Substitutions in an antibody Fv modelled against a cyanobacterial DUF309 protein

An arginine at the end of a helix stood out in the site studied here, where it lay among acidic side chains of the starting antibody. The target was a DUF309 domain-containing protein, possibly a single domain of it, from the Cyanobacteriota/Melainabacteria group. All structures and all judgments of binding came from computation, and none was measured.

Target sequence: MNEKERMEEFLTGVGQFNRREFFECHETLEHLWTNDRSPERELIQGIIQIAVGYYHYLRSNRVGALKLLTRGLARVKKFQDKTMRLNIRQFALDVESNIHSIETSQVDTFPPITIPIIEVLQD

Starting Fv: VH: QVQLVQSGSEVKKPGASVKVSCKASGYISTASEVSWVRQAPGQGLEWMGWISVNNGFTKYGNNLQGRVTVTTDTSTATAYMEVRSLTSDDTAVYYCAREFNNDDGESYLVWGQGTLVTVSS VL: DVVMTQSPLSLPVTLGQPASISCRSSQSLPPIDGDTYLNWFQQRPGQSPRRLIYKVSNRASGVPDRFSGSGSGTTFTLKISRVEAEDVGIYYCMQDQKFPFTFGQGTKVEIK

The predicted pose of the binder on its target:
Amino acid sequence: MNEKERMEEFLTGVGQFNRREFFECHETLEHLWTNDRSPERELIQGIIQIAVGYYHYLRSNRVGALKLLTRGLARVKKFQDKTMRLNIRQFALDVESNIHSIETSQVDTFPPITIPIIEVLQD
Amino acid sequence: QVQLVQSGSEVKKPGASVKVSCKASGYISTASEVSWVRQAPGQGLEWMGWISVNNGFTKYGNNLQGRVTVTTDTSTATAYMEVRSLTSDDTAVYYCAREFNNDDGESYLVWGQGTLVTVSS
Amino acid sequence: DVVMTQSPLSLPVTLGQPASISCRSSQSLPPIDGDTYLNWFQQRPGQSPRRLIYKVSNRASGVPDRFSGSGSGTTFTLKISRVEAEDVGIYYCMQDQKFPFTFGQGTKVEIK
Repeated sequence: MNEKERMEEFLTGVGQFNRREFFECHETLEHLWTNDRSPERELIQGIIQIAVGYYHYLRSNRVGALKLLTRGLARVKKFQDKTMRLNIRQFALDVESNIHSIETSQVDTFPPITIPIIEVLQD
Repeated sequence: QVQLVQSGSEVKKPGASVKVSCKASGYISTASEVSWVRQAPGQGLEWMGWISVNNGFTKYGNNLQGRVTVTTDTSTATAYMEVRSLTSDDTAVYYCAREFNNDDGESYLVWGQGTLVTVSS
Repeated sequence: DVVMTQSPLSLPVTLGQPASISCRSSQSLPPIDGDTYLNWFQQRPGQSPRRLIYKVSNRASGVPDRFSGSGSGTTFTLKISRVEAEDVGIYYCMQDQKFPFTFGQGTKVEIK
């Protein structure tokens, strides 16, 4: 896979995330991640985990949401802005805010949150 | 336990709309999701749409997109489904189903009794 | 859409004997976070559907242990170890992993 094809597949997954198609995002990015050997492999994995975390959130699975969002956030926070053309800092802040809201809720009062958009930066 | 009671049967003319209600009674959790499923006479089950109760996010079946709206009113523990621009092909029993997931990974799914909607000219 | 295809569509059974229903998906349903969201429902004559199995193999509350589910990828199976008269009805598989959610066509189980 050349760099253009790699970036196209990555941005397809990000678009799926932004449409809240989290299972599809997981499939697309996992296909990319399996054979990726770049330093950004861990960023891709972090986004996959965050997508799975929001899948759990939509399916009313608080424990799964908290677990996967937290794991994914830890991976994403290792990367600087503009890595793979993303606004990483803002995305990480939004996910962190969501984790806090979920973490501080009661078990059966699963809070409404605003699921973030992954902003793709222009160069 | 939780029971779902749906609104009564309806007879509609082609071109009209129908709105079916689905009220939960008993123990109620906002951490739930509601699906709407229909069954035409002598036919199988067709998933129509779904709503995540906590955040109002919805998804719909591809064949019904644009004609179906699913909503909830958490203050009355009631979900609603509206089908617009009815045709005779929409004659069916319409079911709601509400799913609850607990922190132990157990899933509970409760069905309403069904609402017969008959579309005839 | 993920198309769910059941086999057989009609299943005459003998009381006390095992029965098996197959469900195939048009796309693989690989686990997401360890689970595949594949369900089995029973609809007795004149009644609302009832979930028997969720996440491939978990029995719903109140479902007798003669019902079991198995499978992965594209192929899933519901088994009844000893058929009873109350098991008459239509059985549906259903995936709720990928939108839109989809049902199989149904398998009508009847006593011979």

Numbering runs sequentially along each chain rather than by an antibody scheme. Antibody residues are marked VH or VL, and unmarked residues belong to the target. The arginine, R59, formed salt bridges with VH E33, VH E99 and VL D96. Nearby, VL lay against the helical residues F23, V52 and Y55, while VH covered L58 and reached the loop carrying F110. The starting Fv served as the working design until a substitution improved on it.

VL F101R, in CDR-L3, gave a poorer predicted binder. The phenylalanine had rested against R59, and the variant could not be placed reliably on the target. An arginine here would exchange an aromatic surface for a like charge beside R59, a plausible source of repulsion.

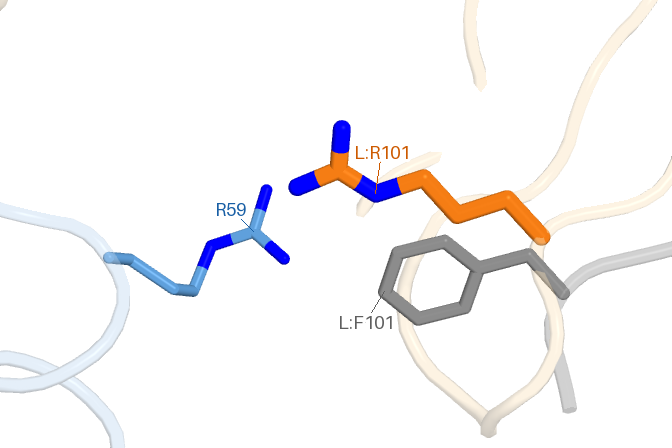
VL F101R beside R59, with the old side chain in gray, the new one in orange and target residues in blue. In every panel, a dashed line is a polar contact in that particular model; only those that persist from model to model count as bonds in the text.

With VL D33Y, in CDR-L1, the Fv became a far poorer predicted binder. The aspartate had hydrogen-bonded to H56 and touched L68, whereas the tyrosine design had no dependable binding geometry. A long aromatic side chain probably could not reproduce the close polar contact of a short carboxylate.

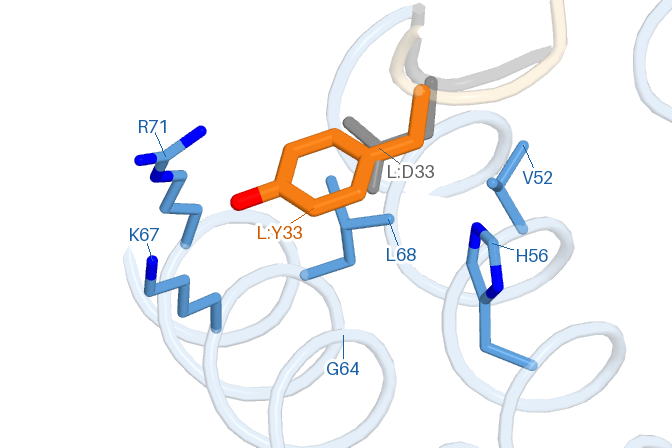
VL D33Y with target residues V52, H56, K67 and L68.

Next door, VL I32D also produced a much poorer predicted binder. The isoleucine had nestled among F23, V52 and Y55, and without it the modelled complex was uncertain. Burying a charge against such a hydrophobic patch is costly, which likely explains the loss.

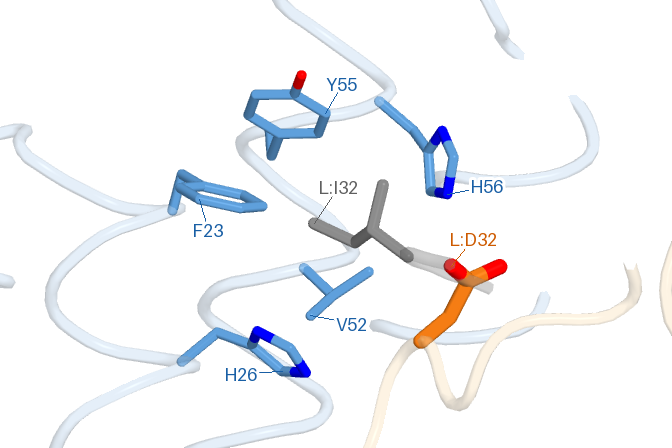
VL I32D among target residues F23, H26, V52 and Y55.

VL Y37D, also in CDR-L1, left predicted binding about the same. The tyrosine had lain against Y55, and the aspartate hydrogen-bonded to it instead. Elsewhere, VL P30 met F23, VL D33 met V52 and VH N101 met S60, but hydrogen bonds from VH S52 to the L58 backbone and from the VL Q97 backbone to Y55 disappeared. Gains and losses seemingly cancelled, and the substitution was not kept.

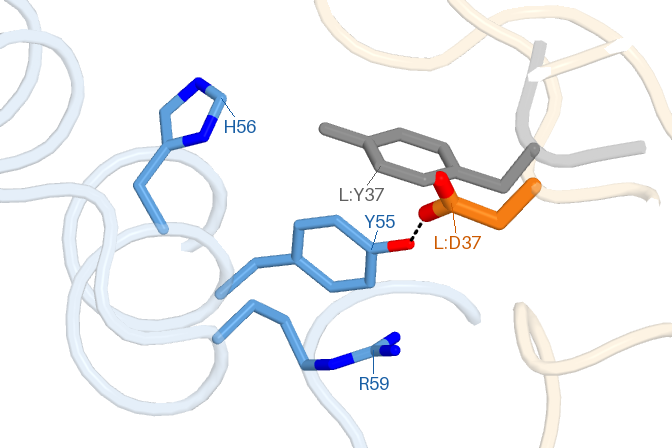
VL Y37D near target residues Y55, H56 and R59.

The CDR-H2 pair VH N54F and VH F57L made a far poorer predicted binder. The asparagine had touched F110 and hydrogen-bonded to its backbone, while the phenylalanine had covered R20 and L58. No trustworthy complex emerged. The first substitution removed a hydrogen-bonding amide and the second an aromatic face, so either could have been responsible.

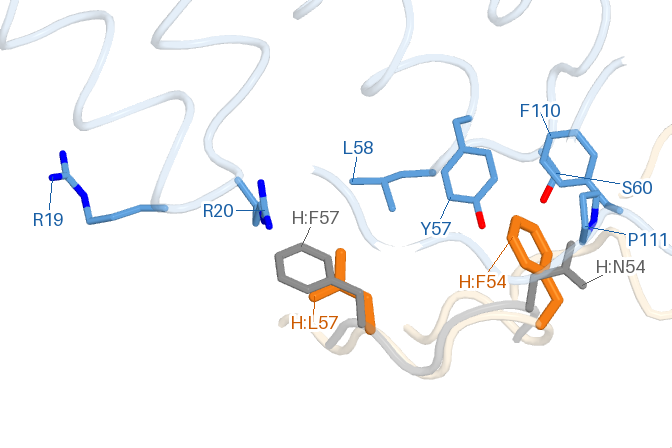
VH N54F and VH F57L with target residues R20, Y57, L58 and F110.

VH Y27V, in CDR-H1, was neither a better nor a poorer predicted binder to any clear degree. The tyrosine had hydrogen-bonded to D108, and the valine made no lasting contact. That bond apparently contributed little, perhaps because water can satisfy an exposed loop aspartate equally well. The working design kept its tyrosine.

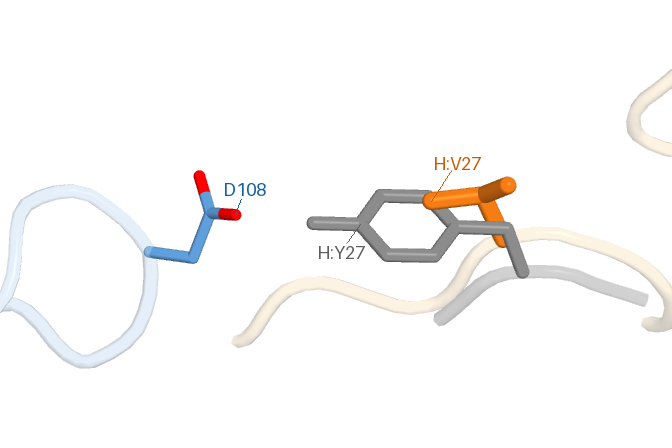
VH Y27V and target residue D108.

A far poorer predicted binder resulted from VL F101Q. As with arginine at this position, the contact between the ring and R59 gave way to an uncertain complex. Because glutamine is neutral, repulsion could not account for both results. Loss of the ring was the likelier common cause, whether it mattered for supporting R59 or for packing within the Fv.

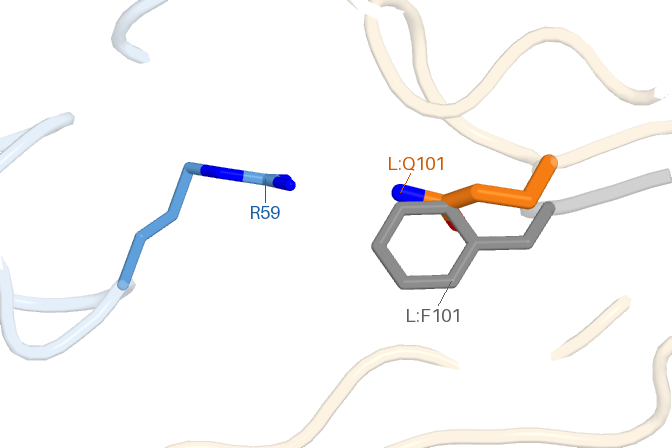
VL F101Q next to target residue R59.

Combining VH S52T in CDR-H2 with VH N101L in CDR-H3 yielded a much poorer predicted binder. The serine had hydrogen-bonded to the backbone of L58 and the asparagine to that of R59, and the variant found no convincing position on the target. Leucine cannot make such a bond, and threonine adds a methyl group that might crowd one, but their effects could not be separated.

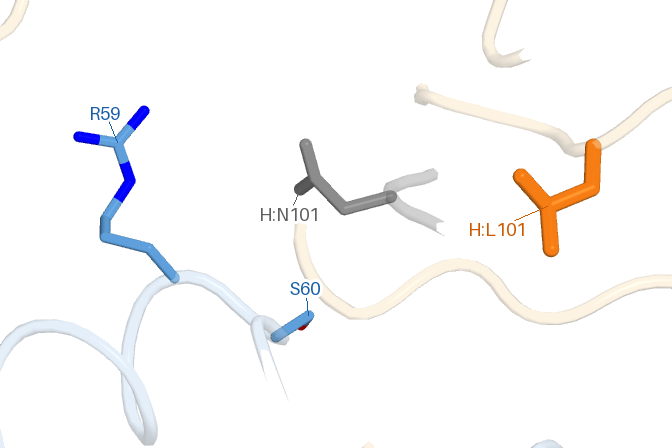
VH N101L near R59 and S60, with the variant laid onto the earlier design's pose.

VH N101H, on its own, gave a better predicted binder. The histidine preserved the hydrogen bond to the R59 backbone and also lay against R59 and S60, suggesting that a polar ring could add surface without giving up the bond. VH E33 gained hydrogen bonding to S60, and VH N55 to the I113 backbone, although VH E33 and VH E99 lost their salt bridges to R59. This became the working design.

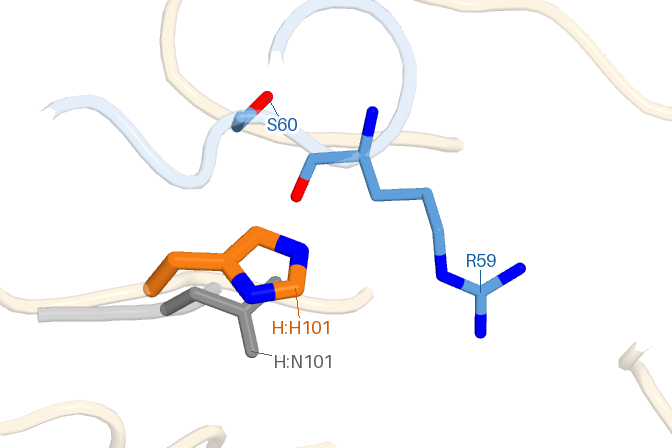
VH N101H with target residues R59 and S60.

On that background, VH F57Q together with VL K98N in CDR-L3 was a far poorer predicted binder. The phenylalanine had covered R20 and L58, and the lysine had touched F23 and E24 and formed a salt bridge with E27. The new complex could not be modelled with confidence. Both designs that replaced the VH F57 ring had now fared badly, though each carried another substitution.

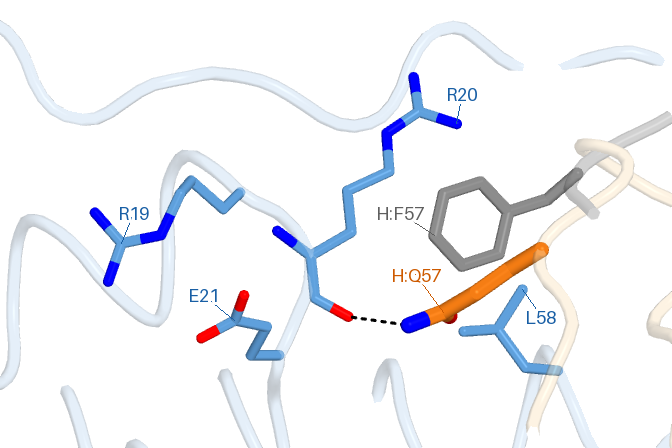
VH F57Q near target residues R19, R20, E21 and L58.

VH E99Q, in CDR-H3, made the Fv a better predicted binder. The glutamate no longer had a stable target contact in the working design, and the glutamine only grazed R59. Around it, VH E33 exchanged its hydrogen bonding to S60 for a restored salt bridge with R59, VH H101 bonded to the S60 backbone, and VL F101 regained contact with R59, while VL P30 left F23. Neutralizing an unpaired charge may have eased the crowding of acids around the arginine. The substitution joined VH N101H in the working design.

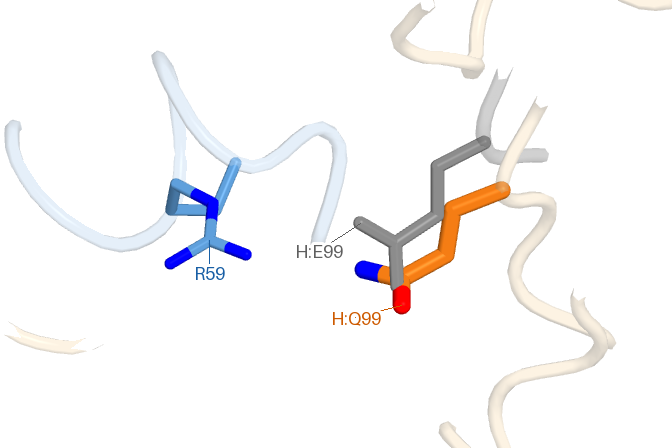
VH E99Q beside target residue R59.

VH S52V turned this into a much poorer predicted binder. Valine touched L58 but could not make the serine's hydrogen bond to its backbone. The bond from VH H101 to the S60 backbone and the contact of VL F101 with R59 also vanished. Hydrophobic contact seemed an inadequate replacement for a small, well-placed hydroxyl.

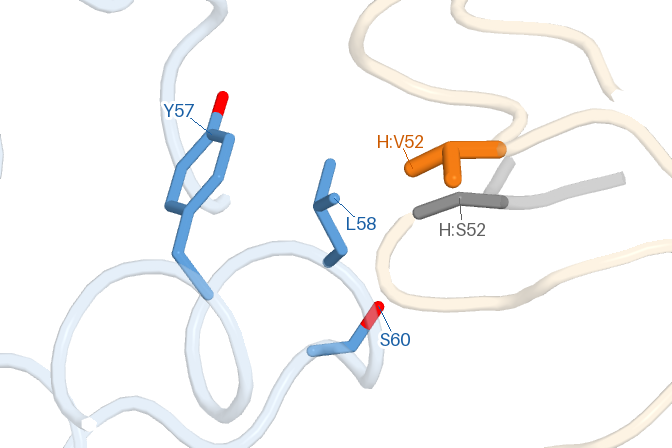
VH S52V with target residues Y57, L58 and S60.

A better predicted binder came from pairing VH S32A in CDR-H1 with VL K98P. The serine had used its backbone to hydrogen-bond to S60, which the alanine only brushed, and the proline gave up the lysine's contacts with F23 and E24. Meanwhile VH T30 bonded to the F110 backbone, VH E33 bonded to S60, and VH S52 settled against L58. VH W50 left L58, and the bonds from VH H101 to the R59 backbone and from the VL Q97 backbone to Y55 were lost. These contacts did not readily explain the gain. Proline may have stiffened CDR-L3, but neither substitution was tested alone, and both entered the working design.

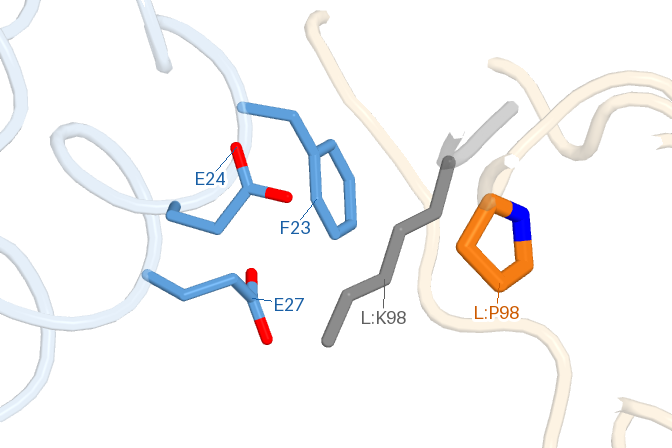
VL K98P near target residues F23, E24 and E27.

VH S52W was a far poorer predicted binder. The tryptophan reached Y57, L58, S60 and F110, but the hydrogen bond to the L58 backbone was gone, VH N54 no longer lay against F110, and VH N55 left L58. As with valine, a larger side chain had cost the bond, and here its bulk probably displaced its neighbors as well.

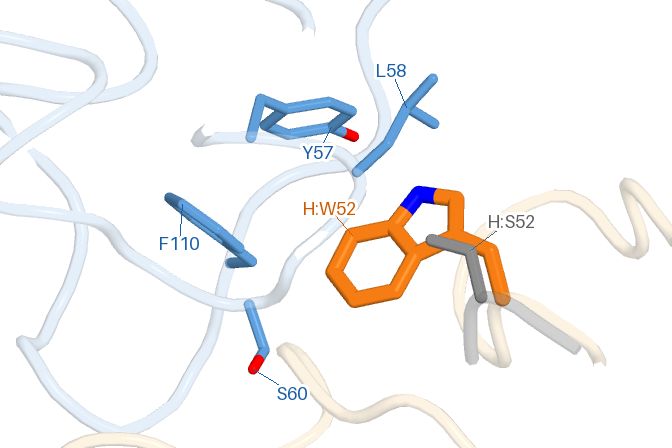
VH S52W among target residues Y57, L58, S60 and F110.

VH H101W with VL Q97K in CDR-L3 likewise gave a much poorer predicted binder, and the pair was discarded. The histidine had hydrogen-bonded to the side chain and backbone of S60 and touched N61, while the glutamine had lain against F23 and Y55 and bonded to the latter. No reliable complex remained. Tryptophan may have been too large, or lysine ill suited to the aromatic patch.

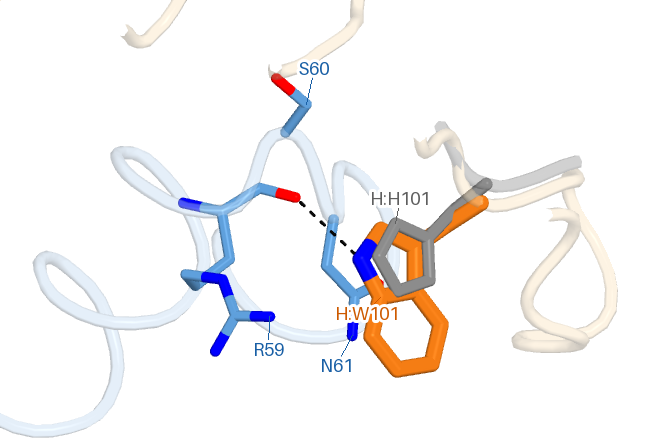
VH H101W near target residues R59, S60 and N61.

The best design overall carried VH S32A, VH E99Q, VH N101H and VL K98P. It was a far better predicted binder than the starting Fv, and its interface was modelled with confidence.

Final Fv: VH: QVQLVQSGSEVKKPGASVKVSCKASGYISTAAEVSWVRQAPGQGLEWMGWISVNNGFTKYGNNLQGRVTVTTDTSTATAYMEVRSLTSDDTAVYYCARQFHNDDGESYLVWGQGTLVTVSS VL: DVVMTQSPLSLPVTLGQPASISCRSSQSLPPIDGDTYLNWFQQRPGQSPRRLIYKVSNRASGVPDRFSGSGSGTTFTLKISRVEAEDVGIYYCMQDQPFPFTFGQGTKVEIK

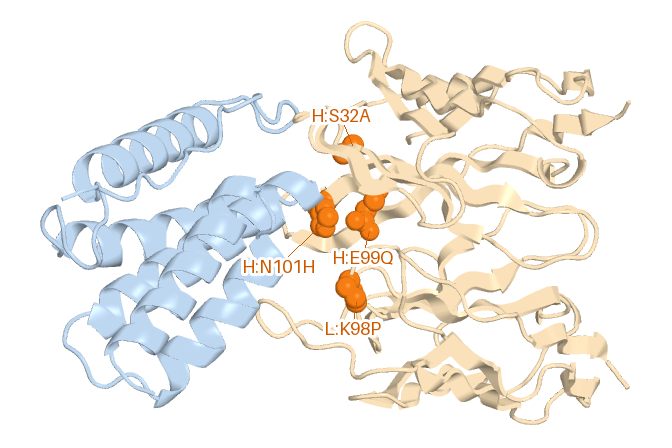
The final complex, with the target in pale blue, the Fv in pale orange and side chains that differ from the start as orange spheres.

Against this target, the predictions favored acidic partners for R59 at VH 33 and VL 96, a neutral amide at VH 99, and phenylalanine at VL 101. The adjoining stretch from L58 to N61 was best served by hydrogen-bonding side chains of suitable size, namely serine at VH 52 and histidine at VH 101. The patch of F23, V52 and Y55 suited a hydrophobic residue at VL 32, with a short aspartate at VL 33 to meet H56. VH N54, VH F57 and VL Q97 also appeared worth keeping, and VH A32 and VL P98 worth including, although these were changed only in pairs. VH 27 and VL 37 each tolerated a smaller residue. The predictions argued against charge at VL 32, bulk at VH 52 or VL 33, loss of the VL 101 ring, and trading a hydrogen bond to the L58 backbone for more contact surface.